Q: What is the target?

A: Ribonuclease Z from a Flavobacteriales bacterium, or possibly one domain of it.

Q: The binder is an antibody Fv, numbered sequentially along each chain.

Target: MKIEHSENFVIVKKDTNQLENFIISLETKINNQLRDKNMIIDLLDFSELTSDLLKLFLKLIVICQKSNNSFVIVNNHINLNEVSDEMMVVPTIQEAKDIVEMEIIERELGM

Starting design: VH: QVQLLESGAVLARPGTSVKISCKASGFIFSYSTIHWVKQRPGQGLEWIGGNNLFYGIIMYDPKFQGRVTITADTSTSTVFMELSSLRSEDTAVYYCARSAYFRLAYWGQGTLVTVSS VL: DIQMTQSPSSLSASVGDRVTITCKASQDIDKLLSWYQQKPEKAPKSLIYYADLLADGVPSRFSGSGSGTDYTLTISSLQPEDFATYYCLQSLERPYTFGGGTKVEIK

Folding the sequences together gives this model.
Amino acid sequence: MKIEHSENFVIVKKDTNQLENFIISLETKINNQLRDKNMIIDLLDFSELTSDLLKLFLKLIVICQKSNNSFVIVNNHINLNEVSDEMMVVPTIQEAKDIVEMEIIERELGM
Amino acid sequence: QVQLLESGAVLARPGTSVKISCKASGFIFSYSTIHWVKQRPGQGLEWIGGNNLFYGIIMYDPKFQGRVTITADTSTSTVFMELSSLRSEDTAVYYCARSAYFRLAYWGQGTLVTVSS
Amino acid sequence: DIQMTQSPSSLSASVGDRVTITCKASQDIDKLLSWYQQKPEKAPKSLIYYADLLADGVPSRFSGSGSGTDYTLTISSLQPEDFATYYCLQSLERPYTFGGGTKVEIK
Repeated sequence: MKIEHSENFVIVKKDTNQLENFIISLETKINNQLRDKNMIIDLLDFSELTSDLLKLFLKLIVICQKSNNSFVIVNNHINLNEVSDEMMVVPTIQEAKDIVEMEIIERELGM
Repeated sequence: QVQLLESGAVLARPGTSVKISCKASGFIFSYSTIHWVKQRPGQGLEWIGGNNLFYGIIMYDPKFQGRVTITADTSTSTVFMELSSLRSEDTAVYYCARSAYFRLAYWGQGTLVTVSS
Repeated sequence: DIQMTQSPSSLSASVGDRVTITCKASQDIDKLLSWYQQKPEKAPKSLIYYADLLADGVPSRFSGSGSGTDYTLTISSLQPEDFATYYCLQSLERPYTFGGGTKVEIK
């Protein structure tokens, strides 16, 4: 996995790992090195992503939510009508950045 | 200070339509999902549908599909629910609610619709 | 559609009692279950989400548990302000479905 740090978030790209192994590694990092970070998960290279496979991220979303941090998935292959309302999936990295910045603002205004 | 302010109570005749508004403030409207929930007098809660404003996806419970139209006006941060061909069983309080963090986190005060017989 | 069977439909308890309310889903809902408190003539209020996480400002006497199809709301020591109707909601699949509700009456 490849990690890019920015001021308000980190971008984690899935490169060659199987999805399940990627999720296990990501969970370890979220609980340690990437604790309390807003997360953008770059899955643009994963064309086989389905709504059932997205459910593997639920635990990670909950971990980030408990620390008041964003969790945004980037993929442009999935049918958005099939995405759970608990998940934020966008087709581009820039849209993910915009969402994170907006959620930071909302946390400061609306709690 | 997230707020959802619904339009006032409505008295309607059978066979007509009603359009309820839900004005949002305190959050970024275009990145939210607004749900509608029905509660008949003395009864439980029933999900009607929702508007995922971010994806542009409108959702309906099949029981209401064909009679309910959910719309939004982003310039006024307002979601609408229109219910047509009103019947006596449509007498209910209608809530709008914003989802957040795996729950319906914020609720409007409710709009009472009374369908006169 | 996922059916939510909530029990009991009503109960009476004394201040200080431990109260347990259950919801059973017709299929595994992956902990995508939330609990709501509603007082008469008021909008519902979120209590618990993701089966066991407390919403902000909710007293610690409220707790949730469960996985798969079976979920529980517990009030560890019932207070007078806990007189209300409680609902579960599954949000795994559309249409989202509420349980039938549990009215808690304080003796």

Where on the target does it sit?

A: The site includes helical stretches from Lys55 to Lys66 and from Asp98 to Glu106. It also takes in Leu80 and Asn81, a loop carrying Asp85 and Glu86, and a strand with Met88 and Val89. All the complexes here are models, and the binding outcomes are predicted from them, not measured.

Q: Call the best design so far the template. Claim: leucine in place of heavy-chain Phe27, in CDR-H1, improves predicted binding over the starting template. Agree or disagree?

A: Disagree; it's about equal. The phenylalanine rests against the target's Glu106, which the smaller leucine only grazes, and heavy-chain Phe102 loses contact with the target's Leu58. Neither contact seems to count for much, and the template stays.

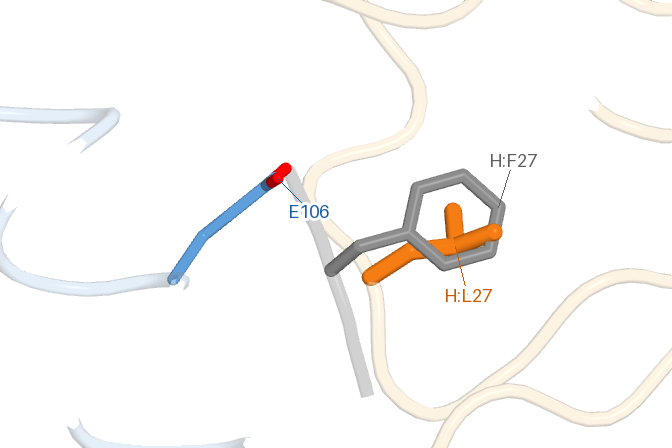
Leucine in place of heavy-chain Phe27 near the target's Glu106, with the old side chain gray, the new one orange and target residues blue. Only one of the repeated predictions is pictured each time, with dashes for its possible hydrogen bonds; some don't hold up in repeat predictions, and the text doesn't count them.

Q: Would a variant with tyrosine in place of light-chain Asp30, in CDR-L1, beat the template?

A: Most likely, yes, by the prediction. The aspartate hardly reaches the target's Lys55, whereas tyrosine lies against it. Lysine has a long hydrocarbon stem beneath its charge, and a ring covering that stem probably offers more than a short acid that forms no salt bridge. This variant becomes the template.

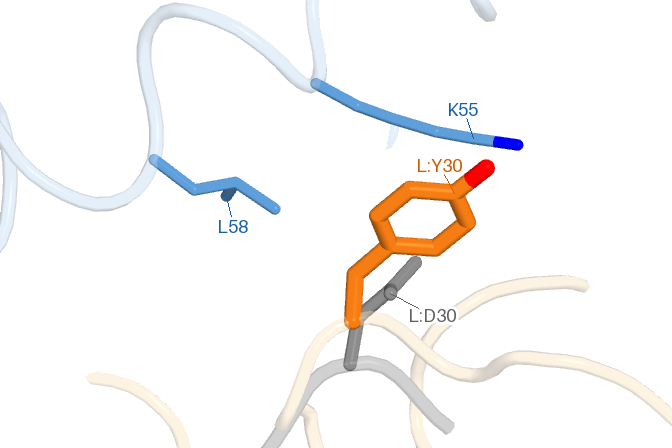
Tyrosine in place of light-chain Asp30, with the target's Lys55 and Leu58.

Q: Where does a variant with leucine in place of heavy-chain Phe54 and glycine in place of heavy-chain Tyr101 stand against the template?

A: Ahead of it in predicted binding. In CDR-H2, Phe54 touches the target's Met88, Val90 and Ile99, and leucine keeps only Ile99. In CDR-H3, glycine gives up the tyrosine's packing against the target's Gln65, which neighboring Phe102 takes over. Removing a ring may let that loop settle differently, but the substitutions come together, so neither can take the credit. Both enter the template.

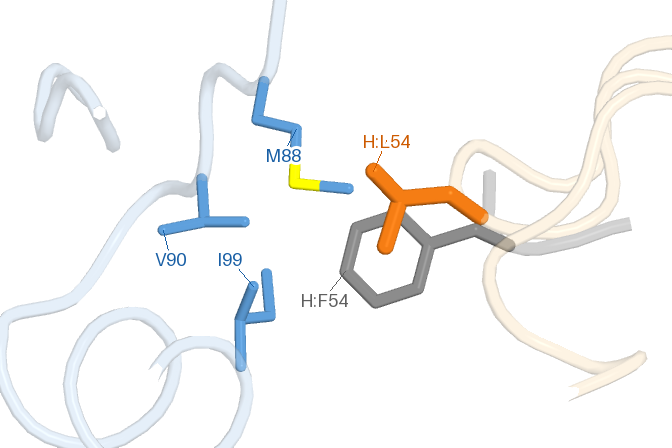
Leucine in place of heavy-chain Phe54, with the target's Met88, Val90 and Ile99.

Q: Does binding get worse or better with valine in place of heavy-chain Tyr31, in CDR-H1?

A: Neither, the prediction suggests. Tyrosine spans the target's Ile99 and Met102, while valine reaches only Ile99. Light-chain Arg94 also loses a hydrogen bond to the backbone of the target's Asn81. A small hydrophobic side chain appears sufficient here, but with no gain the template keeps Tyr31.

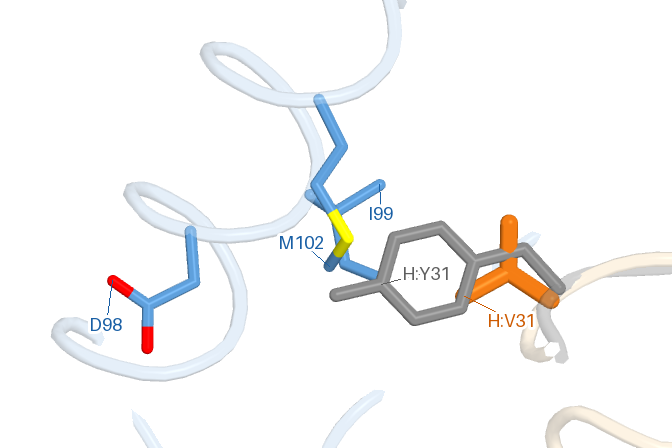
Valine in place of heavy-chain Tyr31, with the target's Asp98, Ile99 and Met102.

Q: How should phenylalanine in place of heavy-chain Tyr55, in CDR-H2, rank against the template?

A: Level with it in predicted binding. Removing the hydroxyl costs hydrogen bonds to the target's backbone at Met87 and Val89, but the ring stays against Leu80 and picks up Val90. Heavy-chain Asn52 loses its hydrogen bond to the target's Asp85, while light-chain Leu32 and Ser91 engage the target's Glu86. The gains may offset the losses, and Tyr55 stays.

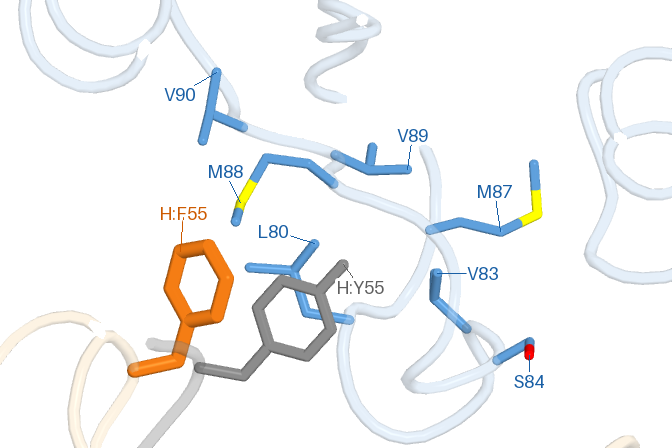
Phenylalanine in place of heavy-chain Tyr55, with target residues including Leu80, Met87, Val89 and Val90.

Q: Claim: methionine in place of heavy-chain Phe102, in CDR-H3, gives a better predicted binder than the template. Agree or disagree?

A: Disagree; they're about even. Phenylalanine contacts the target's Leu58, Ile61, Val62, Gln65 and Glu86, and its backbone hydrogen-bonds to Glu86. Methionine retains just Ile61 and Val62. Elsewhere, light-chain Ser91 settles against the target's Glu86, and heavy-chain Tyr31 leaves the target's Ile99. Covering Ile61 and Val62 may be the main job, which either greasy side chain can do. The template is unchanged.

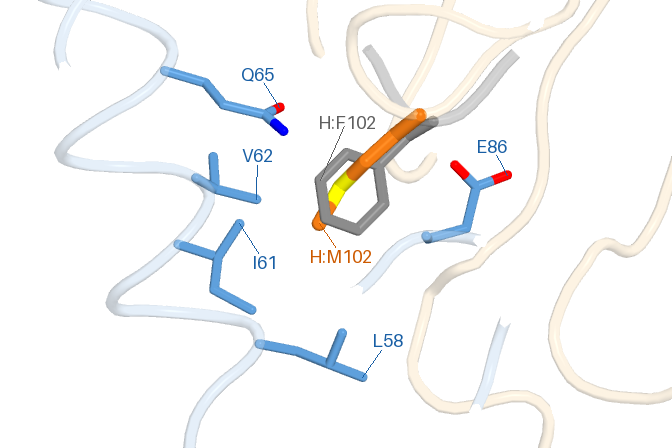
Methionine in place of heavy-chain Phe102, with the target's Leu58, Ile61, Val62, Gln65 and Glu86.

Q: Would serine in place of heavy-chain Arg98, in CDR-H3, beat the template?

A: Probably not; it is predicted to fall short. Arginine forms a salt bridge with the target's Glu106, while serine, short and neutral, makes no lasting target contact. Heavy-chain Met59 and Phe102 also let go of the target's Asp85 and Leu58, respectively. Light-chain Leu32 and Ser91 gain contact with the target's Glu86, but that apparently cannot replace the charge pair. Arg98 stays.

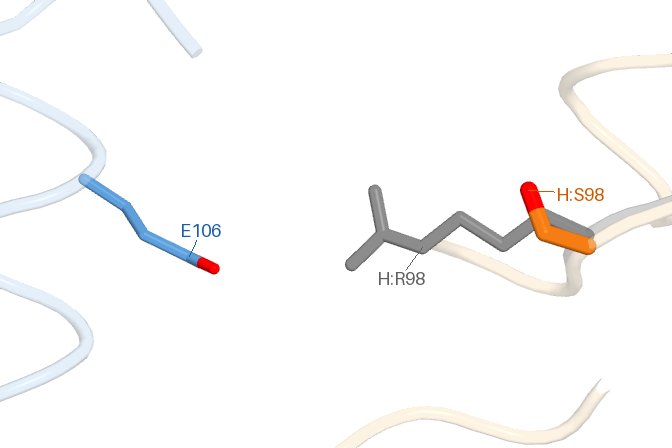
Serine in place of heavy-chain Arg98, with the target's Glu106.

Q: Where does histidine in place of light-chain Tyr96, in CDR-L3, stand relative to the template?

A: Ahead, according to the prediction. Both rings touch and hydrogen-bond to the target's Asp85, so the difference may lie nearby. Light-chain Ser91 gains hydrogen bonds to the target's Ser84 and Glu86, and light-chain Leu32 meets Glu86. Heavy-chain Asn52 and Met59 lose the target's Asp85, and heavy-chain Phe102 loses its backbone bond to Glu86. The smaller ring perhaps lets the light chain fit this acidic loop more closely. His96 joins the template.

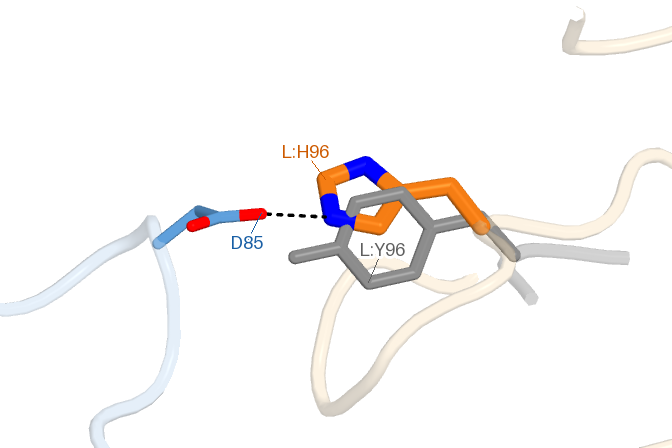
Histidine in place of light-chain Tyr96, with the target's Asp85.

Q: Does binding get worse or better with tyrosine in place of heavy-chain Arg103, in CDR-H3?

A: Worse, in the prediction. Either residue only brushes the target's Glu86, and light-chain Arg94 even gains a hydrogen bond to the target's Asn81 backbone, so the contacts don't explain the drop. Positive charge near the acidic loop might help from a distance. Arg103 stays.

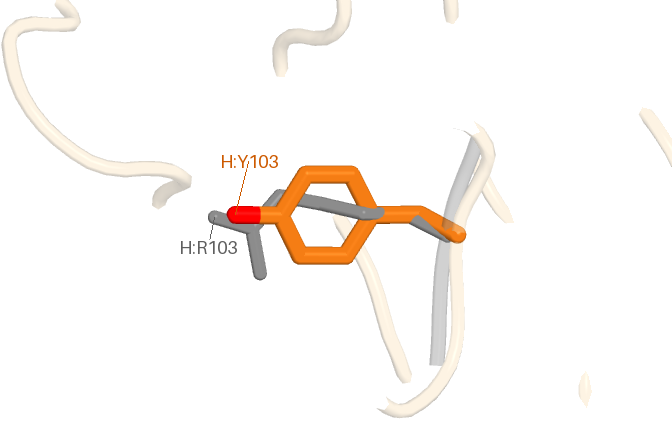
Tyrosine in place of heavy-chain Arg103, with no target residue close enough to be drawn.

Q: How should a variant with arginine in place of both heavy-chain Gly101 and light-chain Tyr50 rank against the template?

A: Far below it in predicted binding. Arg101 merely skims the target's Gln65 and Asn68, adding little over glycine. Arg50, in CDR-L2, keeps the tyrosine's contact with the target's Val62 but brings positive charge close to Lys66. Heavy-chain Ile28 loses its hold on the target's Glu106, and heavy-chain Phe102 comes off the target's Val62. Light-chain Tyr30 gains the target's Leu58 and light-chain Glu93 pairs with the target's Lys55, without rescuing the variant. Repulsion is a plausible cause, though this trial cannot separate the substitutions. Neither is kept.

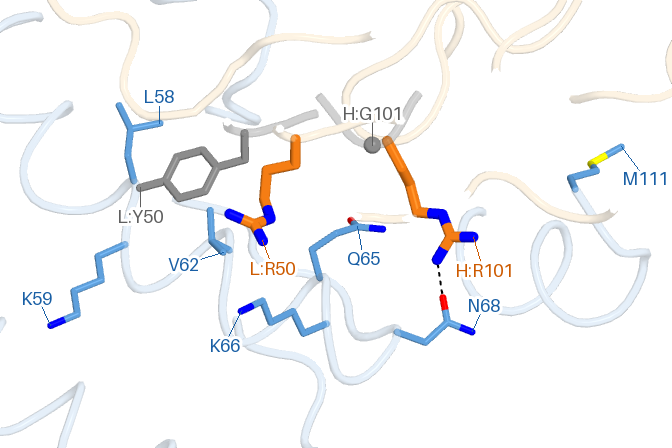
Arginine in place of light-chain Tyr50 and heavy-chain Gly101, with target residues including Val62, Gln65, Lys66 and Asn68.

Q: Claim: on the current template, leucine in place of heavy-chain Phe27 improves predicted binding. Agree or disagree?

A: Disagree; it's about equal again. The phenylalanine now has only glancing contact with the target's Glu106 and Met111, and leucine with Glu106 alone. The position looks peripheral, and Phe27 stays.

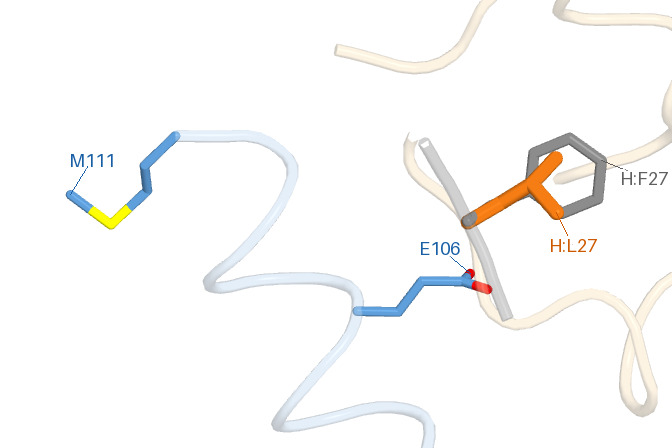
Leucine in place of heavy-chain Phe27, with the target's Glu106 and Met111.

Q: Would isoleucine in place of light-chain Leu53, in CDR-L2, beat the template?

A: Probably not; they're predicted to be even. Both isomers lean against the target's Lys66, and moving the side chain's branch point seems to make little difference. The template keeps leucine.

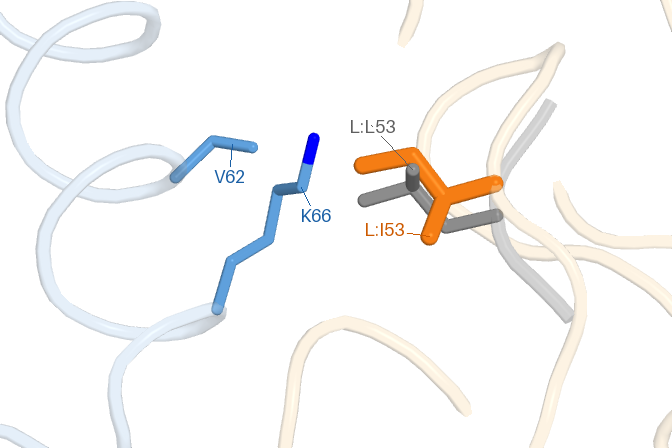
Isoleucine in place of light-chain Leu53, with the target's Val62 and Lys66.

Q: Where does phenylalanine in place of light-chain Tyr30 stand relative to the template?

A: Level with it in predicted binding. Either ring covers the target's Lys55, which suggests that the earlier gain over aspartate owes little to the hydroxyl. Tyr30 remains.

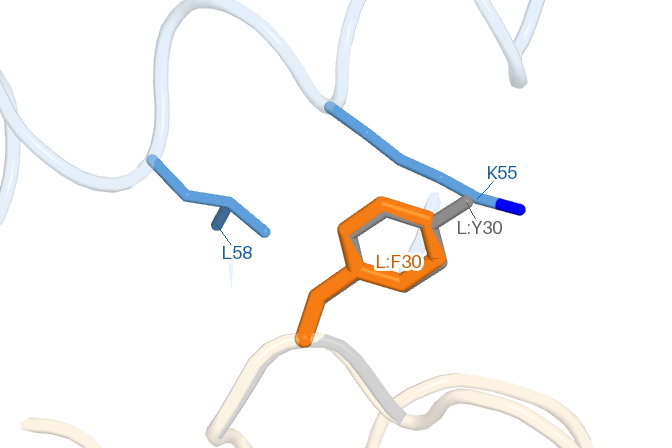
Phenylalanine in place of light-chain Tyr30, with the target's Lys55 and Leu58.

Q: Does binding get worse or better with tyrosine in place of light-chain Leu32, in CDR-L1?

A: Much worse, the prediction says. Tyrosine contacts the target's Leu58 and Glu86 just as leucine does, but its neighbors suffer. Light-chain Ser91 loses its backbone hydrogen bond to the target's Ser84, and light-chain Leu92 parts from the target's Lys55. The larger ring may crowd the space and displace CDR-L3. Leu32 stays.

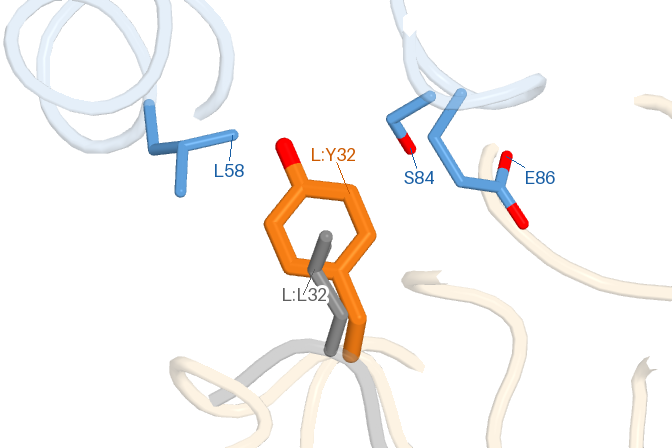
Tyrosine in place of light-chain Leu32, with the target's Leu58, Ser84 and Glu86.

Q: How should aspartate in place of light-chain Ser91, in CDR-L3, rank against the template?

A: Below it in predicted binding. Serine hydrogen-bonds to the target's Glu86, whereas aspartate sets a negative charge beside that acid, the likely reason for the drop. Its own backbone bond to the target's Ser84 survives, but that of light-chain Leu92 goes. Heavy-chain Phe102 regains its backbone bond to the target's Glu86, apparently too little to compensate. Ser91 stays.

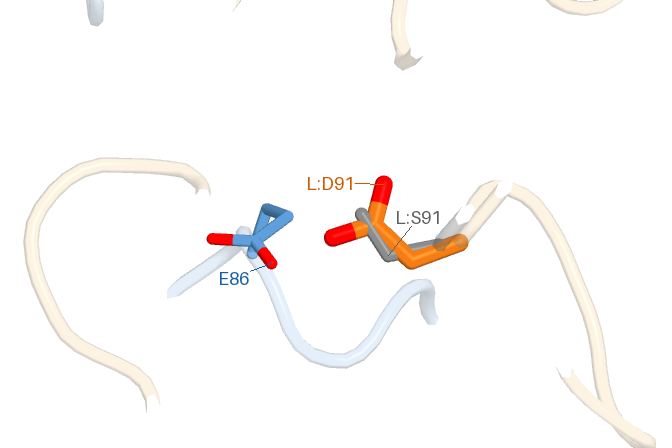
Aspartate in place of light-chain Ser91, with the target's Glu86.

Q: Claim: phenylalanine in place of heavy-chain Ile57, in CDR-H2, gives a better predicted binder than the template. Agree or disagree?

A: Disagree; it's about the same. Isoleucine nestles against the target's Leu80 and Asn81, while the ring makes only faint contact with them. That packing seems dispensable, and the added bulk brings no benefit. Ile57 stays.

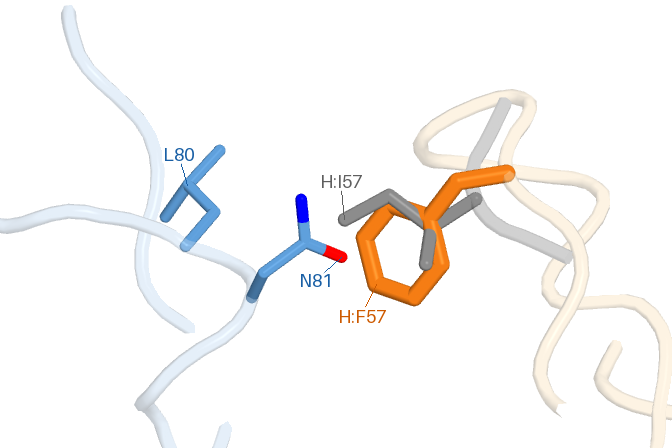
Phenylalanine in place of heavy-chain Ile57, with the target's Leu80 and Asn81.

Q: Which design is best overall?

A: The one with heavy-chain Leu54 and Gly101 and light-chain Tyr30 and His96. It is predicted to bind far better than the starting design, and its interface is modeled with confidence.

Final design: VH: QVQLLESGAVLARPGTSVKISCKASGFIFSYSTIHWVKQRPGQGLEWIGGNNLLYGIIMYDPKFQGRVTITADTSTSTVFMELSSLRSEDTAVYYCARSAGFRLAYWGQGTLVTVSS VL: DIQMTQSPSSLSASVGDRVTITCKASQDIYKLLSWYQQKPEKAPKSLIYYADLLADGVPSRFSGSGSGTDYTLTISSLQPEDFATYYCLQSLERPHTFGGGTKVEIK

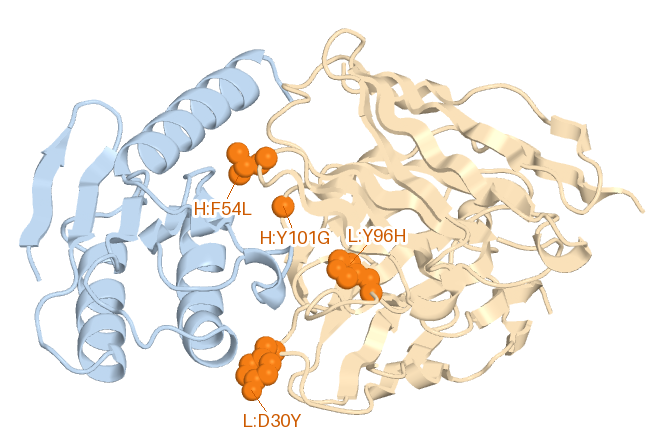
The whole final complex, with the target pale blue, the binder pale orange and side chains that differ from the start as orange spheres.

Q: What does this target want from a binder?

A: The predictions favor matching its acids with positive charge or hydrogen-bond donors. Heavy-chain Arg98 pairs with the target's Glu106, while light-chain Ser91 serves its Glu86, and light-chain His96 and Arg94 its Asp85. They also favor keeping heavy-chain Arg103, despite its scant contact.

Against the target's helices, they favor an aromatic ring at light-chain position 30 over Lys55, a compact leucine at light-chain 32 by Leu58, and a hydrophobic side chain at heavy-chain 102 over Ile61 and Val62. Heavy-chain Leu54 and Gly101 are favored as a pair. Heavy-chain 27, 31, 55 and 57 and light-chain 53 tolerate the hydrophobic alternatives tried, without gain.

They disfavor an acid facing the target's Glu86, a bulky tyrosine at light-chain 32, loss of either CDR-H3 arginine, and arginines added together at light-chain 50 and heavy-chain 101, near the target's lysine-bearing helix.